Residue replacements in a nanobody designed against an ANTAR domain protein

The target is an ANTAR domain-containing protein from Pseudacidobacterium ailaaui.

Target sequence: MVGVITMQHRLPYRHTSTEVRLLSTIGFLIGAEVERARLETENLQLSDRLETRKLLDRAKSVLQRTFHLTEDEAYSRMQRESRQRRKAMREIAEAILLNADLGRNQDEA

Starting nanobody, numbered sequentially along the chain: EVQLVESGGGVVQPGGSLRLSCVASRIGSRISLMAWYRQTPGNQRDWLATILRSGKQYYADSVKGRFTVSRDNAKNTVYLQMNSLRPEDTALYYCRDSVRGYWGQGTLVTVSS

A model of the two together, with the target as the first chain:
């Protein structure tokens, strides 16, 4: 759905086709600008969701290695922490990765 | 895959300043949790600072008050502003993508008279 300010196709009192075309052109340009902004916003939102998923996956991997957990157990632990601390899953994942950075050289196994 | 390229290293006198940059190159790679480390010969890499996607910053005690980490998400770039540099800050400085586990190639900082 496009959030377009709809313009009438012709003016109520005017008979000049030039004025009607000008107003129609302005409406089209406004609509195109609104749609471009909407698409840019959607692209940023999709990119953010992808990066969040990567973040969660990495944090699960760290928990699996550190505590010898299955993927499901690591995820469940993250969910419990999220509820108990009233923090989004992203924040829990960030804390896990920050702690890994603080602790040691955490290059791969 | 993310590739990280650090720059801004060089030779500076004690008390001087440098600003390091770390550019994450590759379409679709958005920086999230990024960190700076440094390494002297014969030692492990020391953590210096981390910046979250929200912009929250965390620092090692050794650099707190002298170094500032910042980010420009539009450019996928993280910066390390280093002030009041000391000879013991001489090291190879790395940025790291903590989410993906990748390291940059490093940029050398030498602080000497």
């Amino acid at each position: 759905m496009v959030g377009v300010i709809t313009m009438q196709h012709r003016l109520p009192y005017r008979h000049t086709s030039t004025e009607v075309r000008l107003l129609s052109t302005i409406g089209f340009l406004i609509g195109a600008e609104v749609e471009r902004a909407r698409l840019e916003t959607e692209n940023l939102q999709l990119s953010d969701r992808l990066e969040t998923r990567k973040l969660l996956d990495r944090a699960k991997s760290v928990l699996q290695r550190t505590f010898h957990l299955t993927e499901d157990e690591a995820y469940s632990r993250m969910q419990r922490e999220s509820r108990q601390r009233r923090k989004a899953m992203r924040e829990i994942a960030e804390a896990i990765l920050l702690n890994a950075d603080l602790g040691r050289n955490q290059d791969e196994a | 895959e993310v590739q990280l390229v650090e720059s801004g290293g060089g030779v500076v006198q004690p008390g001087g300043s440098l600003r390091l940059s770390c550019v994450a190159s590759r379409i679709g790679s958005r920086i999230s949790l990024m960190a700076w480390y440094r390494q002297t010969p014969g030692n492990q890499r020391d953590w210096l600072a981390t910046i979250l996607r929200s912009g929250k910053q965390y620092y090692a005690d050794s650099v707190k008050g002298r170094f500032t980490v910042s980010r420009d998400n539009a450019k996928n770039t993280v910066y390390l502003q280093m002030n009041s540099l000391r000879p013991e800050d001489t090291a190879l400085y790395y940025c790291r993508d903590s989410v993906r586990g990748y390291w940059g190639q490093g940029t050398l900082v030498t602080v000497s008279s």

All structures and binding effects described here come from computation, and none has been measured.

1. The first mutant changes the nanobody's Tyr58 to Leu in CDR2, and Ser98 to Gly and Gly101 to Asn in CDR3. Tyr58 lies against the target's Leu98, Ser98 hydrogen bonds to its Asp101, and Gly101 just grazes its Arg58. What these replacements are predicted to do to binding is weaken it, and the starting design stays. The mutant has no reliable placement on the target. Glycine cannot make the serine's side-chain hydrogen bond and leucine offers less surface than tyrosine, but the causes cannot be separated.

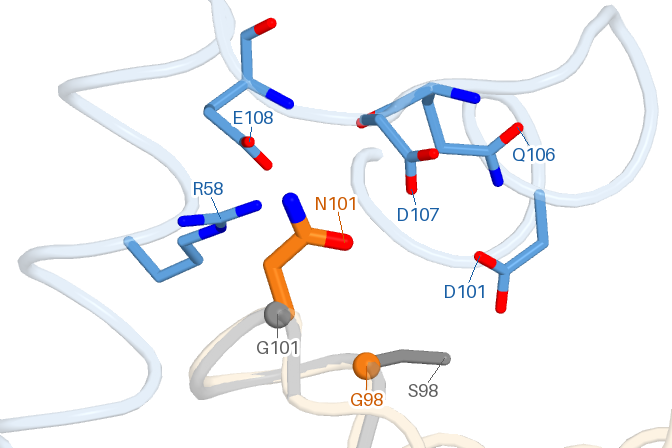
Ser98 to Gly and Gly101 to Asn are overlaid on the earlier design's pose near target Arg58 and Asp101, with old side chains gray, new ones orange and target residues blue. Here and below, any dashes link polar atoms that lie close in one sampled model; the text counts only contacts that most of the models share.

2. Next is Ser32 to Asn in CDR1, where the serine has no lasting contact with the target. Modeling suggests that the nanobody gains affinity, and this becomes the best design so far. Asn32 hydrogen bonds to the backbone of the target's Glu51. The longer amide probably spans a gap that the hydroxyl cannot, adding a bond without sacrificing one.

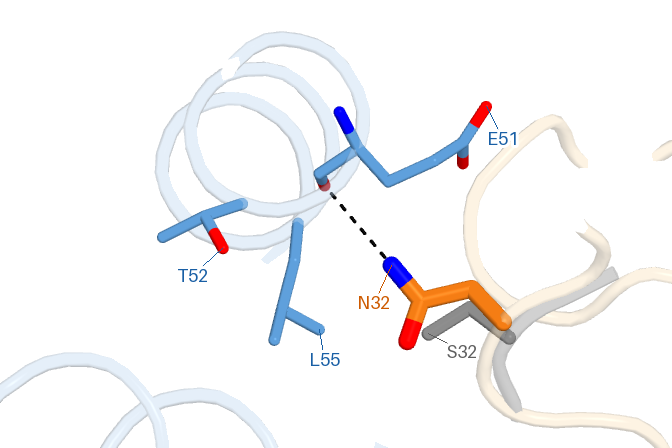
Ser32 to Asn is shown with target Glu51, Thr52 and Leu55.

3. This mutant combines Arg26 to Tyr in CDR1, Arg53 to Gly and Ser98 to Tyr. Arg26 makes no regular contact, while Ser98 bonds to the target's Asp101. Arg53, in CDR2, forms a salt bridge with the target's Asp48 and a hydrogen bond with its Thr52, despite lying near the like charge of its Arg90. The change hurts predicted binding severely and is dropped. No dependable complex emerges. Glycine strips away the arginine's interactions and tyrosine may crowd the serine's site, so either could contribute.

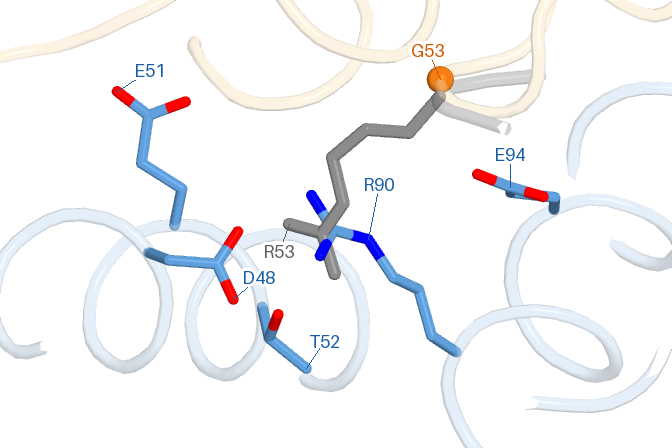
Arg53 to Gly is shown with target Asp48, Thr52 and Arg90.

4. Here the replacements are Gly28 to Ser in CDR1, with Thr50 to Leu and Tyr58 to Phe in CDR2. Gly28 brushes the target's Ser47. Thr50 and Tyr58 both rest on its Leu98, and Thr50 also hydrogen bonds to its Asp101. The computed effect, judged against the best design so far, is a large reduction in binding, so none is kept. The binding geometry becomes uncertain. Phenylalanine preserves the ring, whereas leucine adds bulk and removes a bonding hydroxyl, making position 50 a plausible but unproven cause.

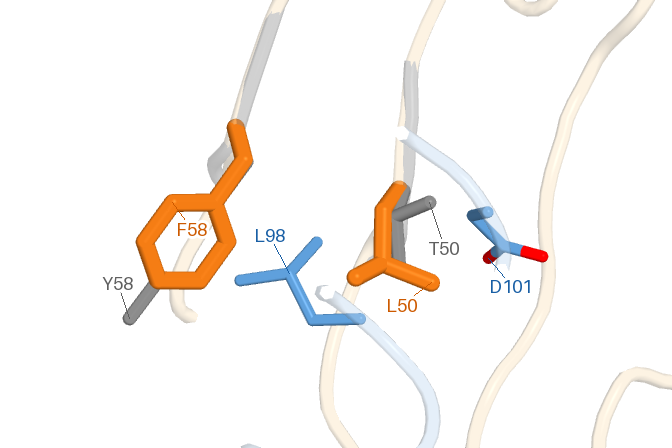
Thr50 to Leu and Tyr58 to Phe are overlaid on the earlier design's pose beside target Leu98 and Asp101.

5. Val99 to Tyr alters a CDR3 residue that sits against Lys54 and Leu55 on a target helix. One would expect this mutant, from the calculations, to bind far more weakly than the best design so far, and valine stays. The model cannot position it with confidence. Since this is a lone replacement, the likely reading is that a compact hydrophobic side chain fits against the helix and a long aromatic one does not.

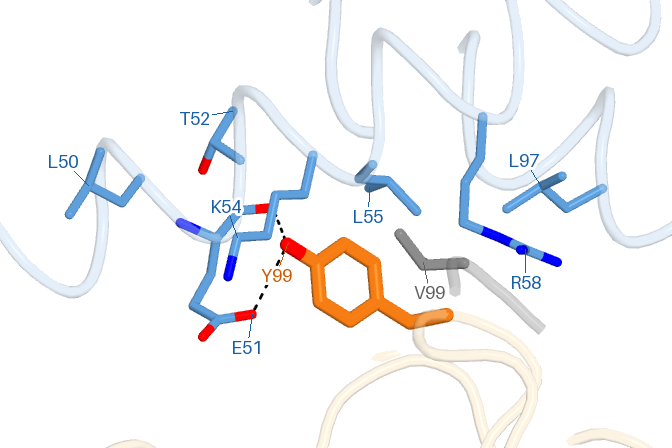
Val99 to Tyr is shown with target Lys54, Leu55 and Arg58.

6. Ile31 to Leu exchanges isomers at a CDR1 position with no persistent target contact. What it does to predicted binding is leave it about as it is, and it is not adopted. Leu31 also stays clear of the target. A hydrogen bond appears between the nanobody's framework Tyr37 and the backbone of target Asp101, without evident benefit. Moving a methyl branch away from the interface presumably matters little.

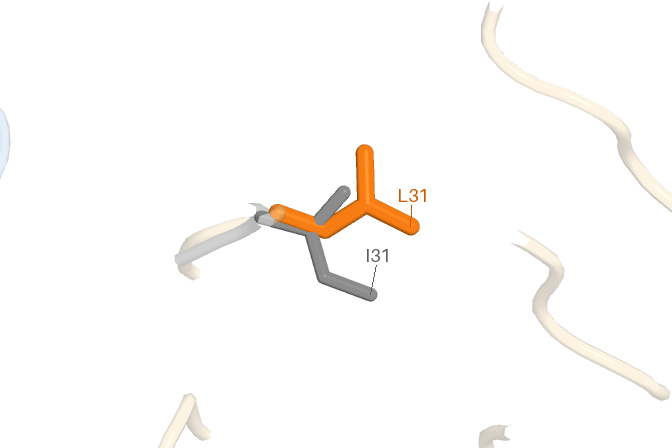
Ile31 to Leu is shown with no target residue near enough to draw.

7. Leu33 to Met changes a CDR1 side chain that leans on the target's Glu94. In the model the nanobody gains affinity, and Met33 joins Asn32 in the best design so far. Methionine keeps the Glu94 contact and also reaches the target's Leu97 and Leu98. Elsewhere, the nanobody's Asn32 adds a bond to the Glu51 side chain, and its Tyr37 bonds to the Asp101 backbone. A flexible, unbranched side chain probably settles more fully onto this hydrophobic patch.

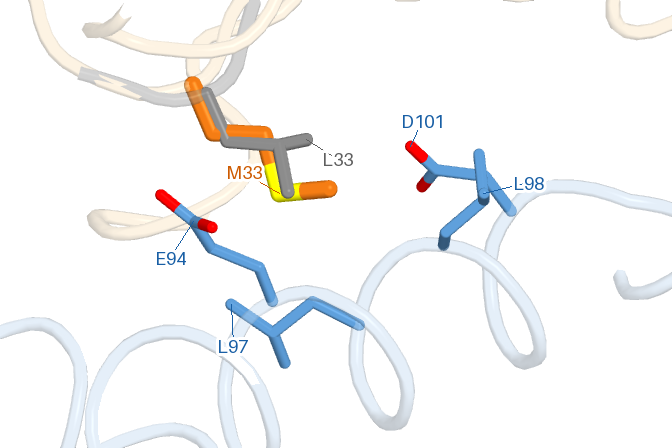
Leu33 to Met is shown with target Glu94, Leu97 and Leu98.

8. This mutant carries Ile31 to Leu, Arg53 to Tyr and Gly101 to Glu. Ile31 is off the interface, Arg53 engages the target's Asp48, Glu51 and Thr52, and Gly101 skims its Arg58 and Ala109. The change is predicted to hurt binding and is set aside. Leu31 remains out of contact, and Tyr53 only brushes Asp48 and Arg90. The new Glu101 lies along the target's Arg58 and forms a salt bridge with it, while the nanobody's Asn32 bonds to Arg90 and its Arg96 pairs with Asp101. Losing the arginine's interactions may outweigh these gains.

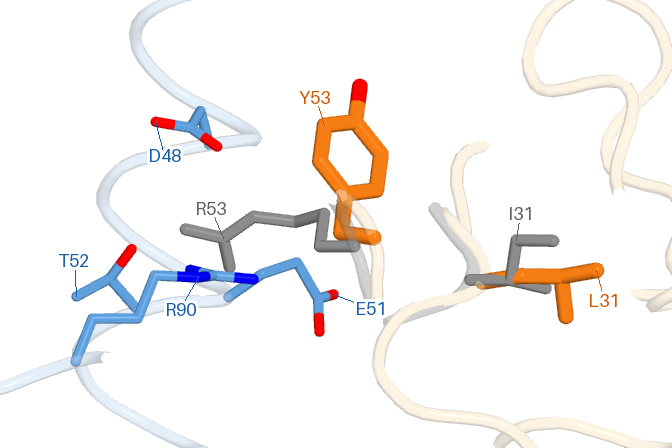
Arg53 to Tyr and Ile31 to Leu are shown with target Asp48, Glu51, Thr52 and Arg90.

9. Tyr58 to Gly is joined by Arg96 to Tyr and Ser98 to Met in CDR3. Tyr58 covers the target's Leu98, Arg96 sits near its similarly charged Arg58, and Ser98 bonds to its Asp101. The modeled effect on binding is a steep reduction, and the best design so far stands. No credible binding mode is found. Any relief of charge repulsion may be swamped by losing both the ring and the hydrogen bond.

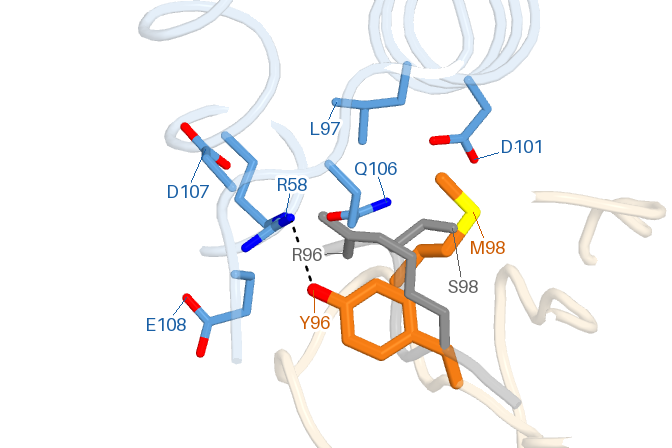
Arg96 to Tyr and Ser98 to Met are shown with target Arg58, Leu97 and Asp101.

10. Arg30 to Ser shortens a CDR1 residue in glancing contact with the target's Leu44, Ser47 and Glu51. One would expect the mutant, on the model's evidence, to bind about as tightly as the best design so far, which keeps its arginine. Ser30 still grazes Ser47 and Glu51. Some contacts elsewhere fade, including those of the nanobody's Met33 with Leu98 and its Arg53 with Thr52, at no clear cost. Position 30 seems to bear little load in this design.

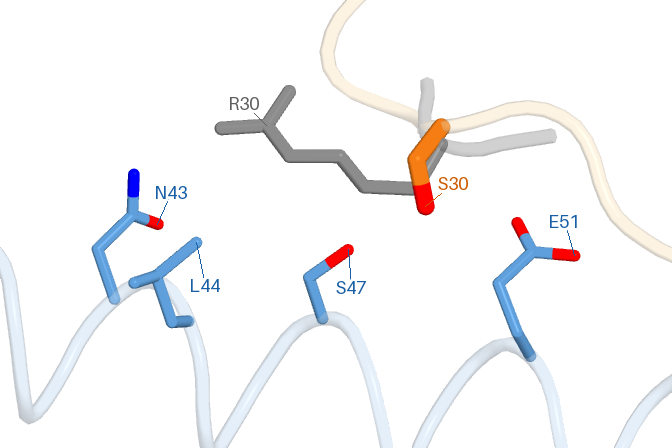
Arg30 to Ser is shown with target Leu44, Ser47 and Glu51.

11. The replacements here are Asn32 to His, Arg96 to Lys and Arg100 to Gln. Asn32 bonds to the backbone and side chain of the target's Glu51, and Arg96 is close to its Arg58. Arg100, in CDR3, forms a salt bridge with Glu51 near the target's Lys54. What the combination does to computed binding is weaken it, so it is discarded. His32 now touches Leu55 and Arg90 and bonds to Glu94, Lys96 pairs with Asp101, and Gln100 scarcely reaches Glu51 or Lys54. The nanobody's Met33, Trp47 and Thr50 also lose contacts. Releasing Glu51 from both CDR1 and CDR3 may be the main cost.

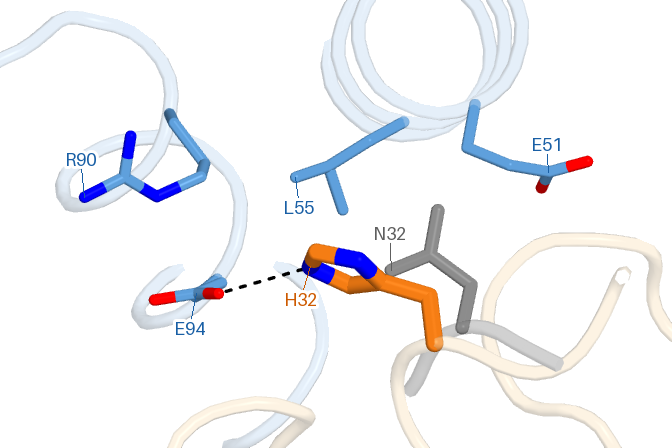
Asn32 to His is shown with target Glu51, Leu55, Arg90 and Glu94.

12. Arg30 to Ser, Asn32 to Ser and Met33 to Ile all fall in CDR1. Arg30 lightly touches the target, Asn32 holds its Glu51, and Met33 spreads over its Glu94, Leu97 and Leu98. Modeling suggests a large loss of affinity, and the mutant is not retained. Its placement is unresolved. Ser30 alone is tolerated, and reverting to Ser32 presumably surrenders the earlier gain. The beta-branched isoleucine may add a poor fit, though it is not tested alone.

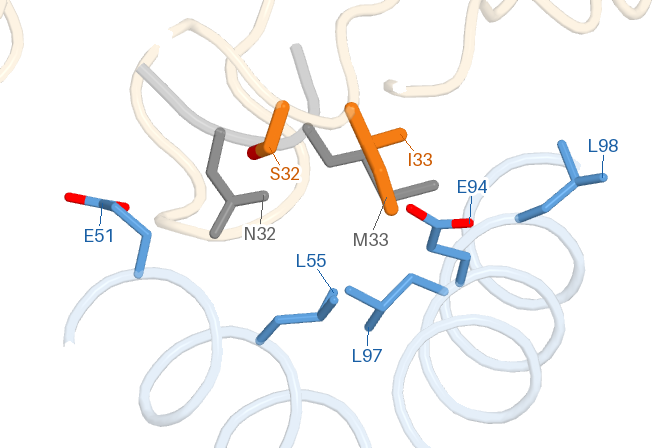
Met33 to Ile and Asn32 to Ser are shown with target Glu51, Glu94, Leu97 and Leu98.

13. Arg53 to His is made by itself. The arginine pairs with the target's Asp48, lies against Glu51 and bonds to Thr52, with Arg90 close by. The change hurts modeled binding, and arginine stays. His53 makes only marginal contact with Asp48, Arg90 and Glu94, and a new salt bridge from the nanobody's Arg96 to target Asp101 does not compensate. Histidine is shorter and mostly uncharged, so it probably cannot satisfy Asp48 as arginine does.

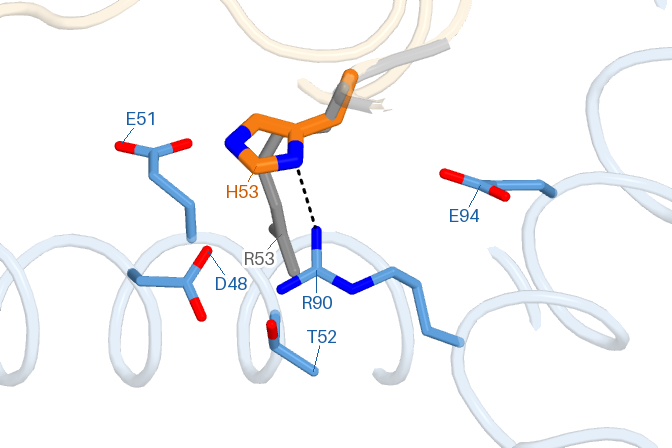
Arg53 to His is shown with target Asp48, Thr52, Arg90 and Glu94.

14. Arg53 to Tyr, now alone, puts a larger ring in place of the same arginine beside the target's Asp48, Glu51 and Thr52. Its predicted effect against the best design so far is a reduction in binding, and it is not kept. Tyr53 hydrogen bonds to Asp48 and packs against it and Arg90. The nanobody's Arg96 again pairs with Asp101, and its Trp103 meets the target's Ala109. A neutral hydrogen bond seems a poor substitute for the salt bridge and the Thr52 bond, and this replacement could by itself account for mutant 8.

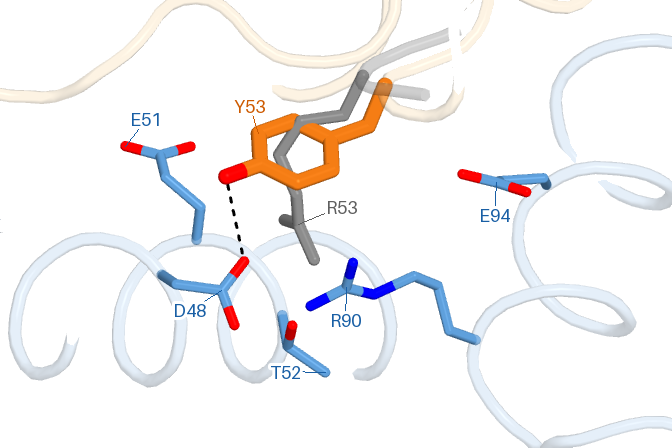
Arg53 to Tyr is shown with target Asp48, Glu51, Thr52 and Arg90.

15. This mutant combines Gly28 to Ile, Ser98 to Lys and Gly101 to Glu. Gly28 has no stable contact at this stage, Ser98 bonds to the target's Asp101, and Gly101 barely meets its Arg58 and Ala109. One would expect tighter binding from the prediction, and all three enter the best design so far. Lys98 lies along the target's Leu97 and forms a salt bridge with Asp101, while Glu101 packs and pairs with Arg58. Ile28 stays out of contact. The nanobody's Thr50 loses its bond to Asp101, and Tyr37 its bond to that residue's backbone. Charge complementarity in CDR3 is the likely source of the gain, though no single replacement can be credited.

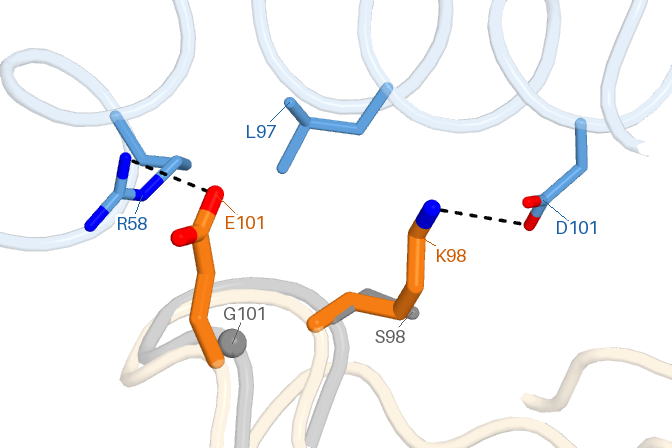
Ser98 to Lys and Gly101 to Glu are shown with target Arg58, Leu97 and Asp101.

16. Arg53 to Tyr is now made on this updated design, where the arginine still binds the target's Asp48 and Thr52. What it is computed to do to binding is weaken it, and Arg53 remains. The tyrosine only grazes Asp48. The new CDR3 salt bridges apparently do not make the one from CDR2 dispensable.

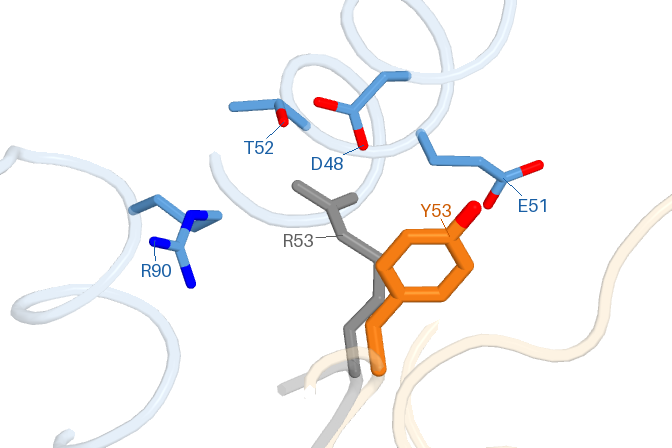
Arg53 to Tyr is shown with target Asp48, Thr52 and Arg90.

17. Leu52 to Val trims a CDR2 side chain resting on the target's Glu94. Modeling suggests that the nanobody loses affinity, so leucine is retained. Val52 still rests on Glu94, and the contacts do not explain the loss. The shorter side chain may simply fill the space less well.

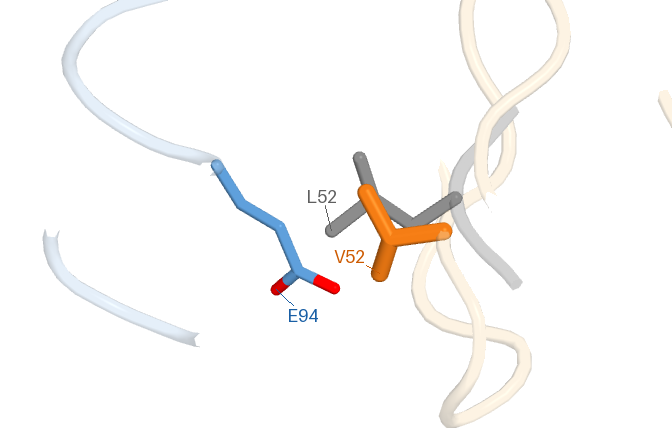
Leu52 to Val is shown with target Glu94.

18. Ile31 to Leu and Arg53 to Tyr are combined with Gln57 to Thr in CDR2. Of the old residues, only Arg53 consistently touches the target, at Asp48 and Thr52. The change is predicted to hurt binding and is not carried forward. Tyr53 packs against Asp48 and hydrogen bonds to it, while Leu31 and Thr57 stay off the interface. The missing arginine is the probable cause, since tyrosine alone also lowers predicted binding.

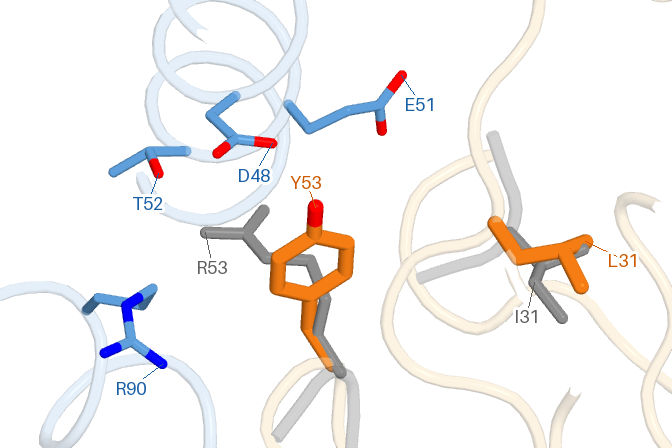
Arg53 to Tyr and Ile31 to Leu are shown with target Asp48, Glu51, Thr52 and Arg90.

The best design overall is mutant 15, carrying Gly28 to Ile, Ser32 to Asn, Leu33 to Met, Ser98 to Lys and Gly101 to Glu. It is predicted to bind far better than the starting nanobody, with moderate confidence in the modeled interface.

Final sequence: EVQLVESGGGVVQPGGSLRLSCVASRIISRINMMAWYRQTPGNQRDWLATILRSGKQYYADSVKGRFTVSRDNAKNTVYLQMNSLRPEDTALYYCRDKVREYWGQGTLVTVSS

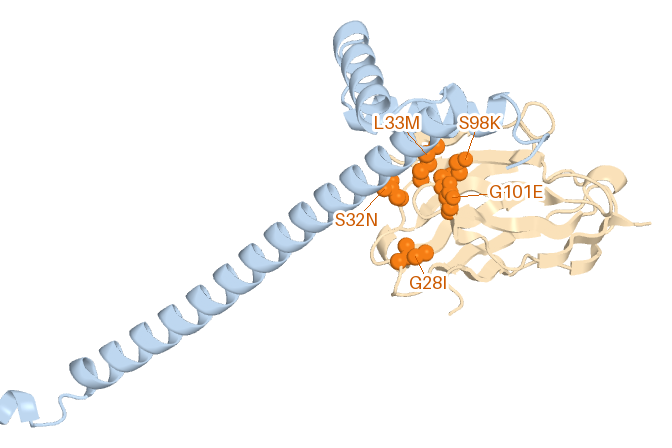
The final complex is shown with the target pale blue, the nanobody pale orange and side chains that differ from the start as orange spheres.

The predictions favor a binder that matches the charges on two helical stretches of this target. On the first, the target's Asp48 and Thr52 call for arginine at nanobody position 53, despite the nearby Arg90. Glu51 takes an amide from Asn32 and a positive charge from Arg100, Lys54 and Leu55 suit the compact Val99, and Arg58 accepts glutamate at position 101.

On the second stretch, the target's Glu94, Leu97 and Leu98 favor close hydrophobic packing, supplied by the nanobody's Met33 and Leu52, with Thr50 and Tyr58 alongside. The target's Asp101 pairs with Lys98 and also meets framework Tyr37 and Trp47. The support for Lys98, Arg100, Glu101, Thr50 and Tyr58 comes only from combined replacements and modeled contacts.

The predictions argue against histidine or tyrosine at nanobody position 53, a bulky ring at 99, shortening Leu52 to valine, and combinations that give up the polar contacts to the target's Glu51 or Asp101. Nanobody positions 30 and 31 appear more forgiving, although Arg30 does reach Asp48 and the Leu44 backbone in the final model.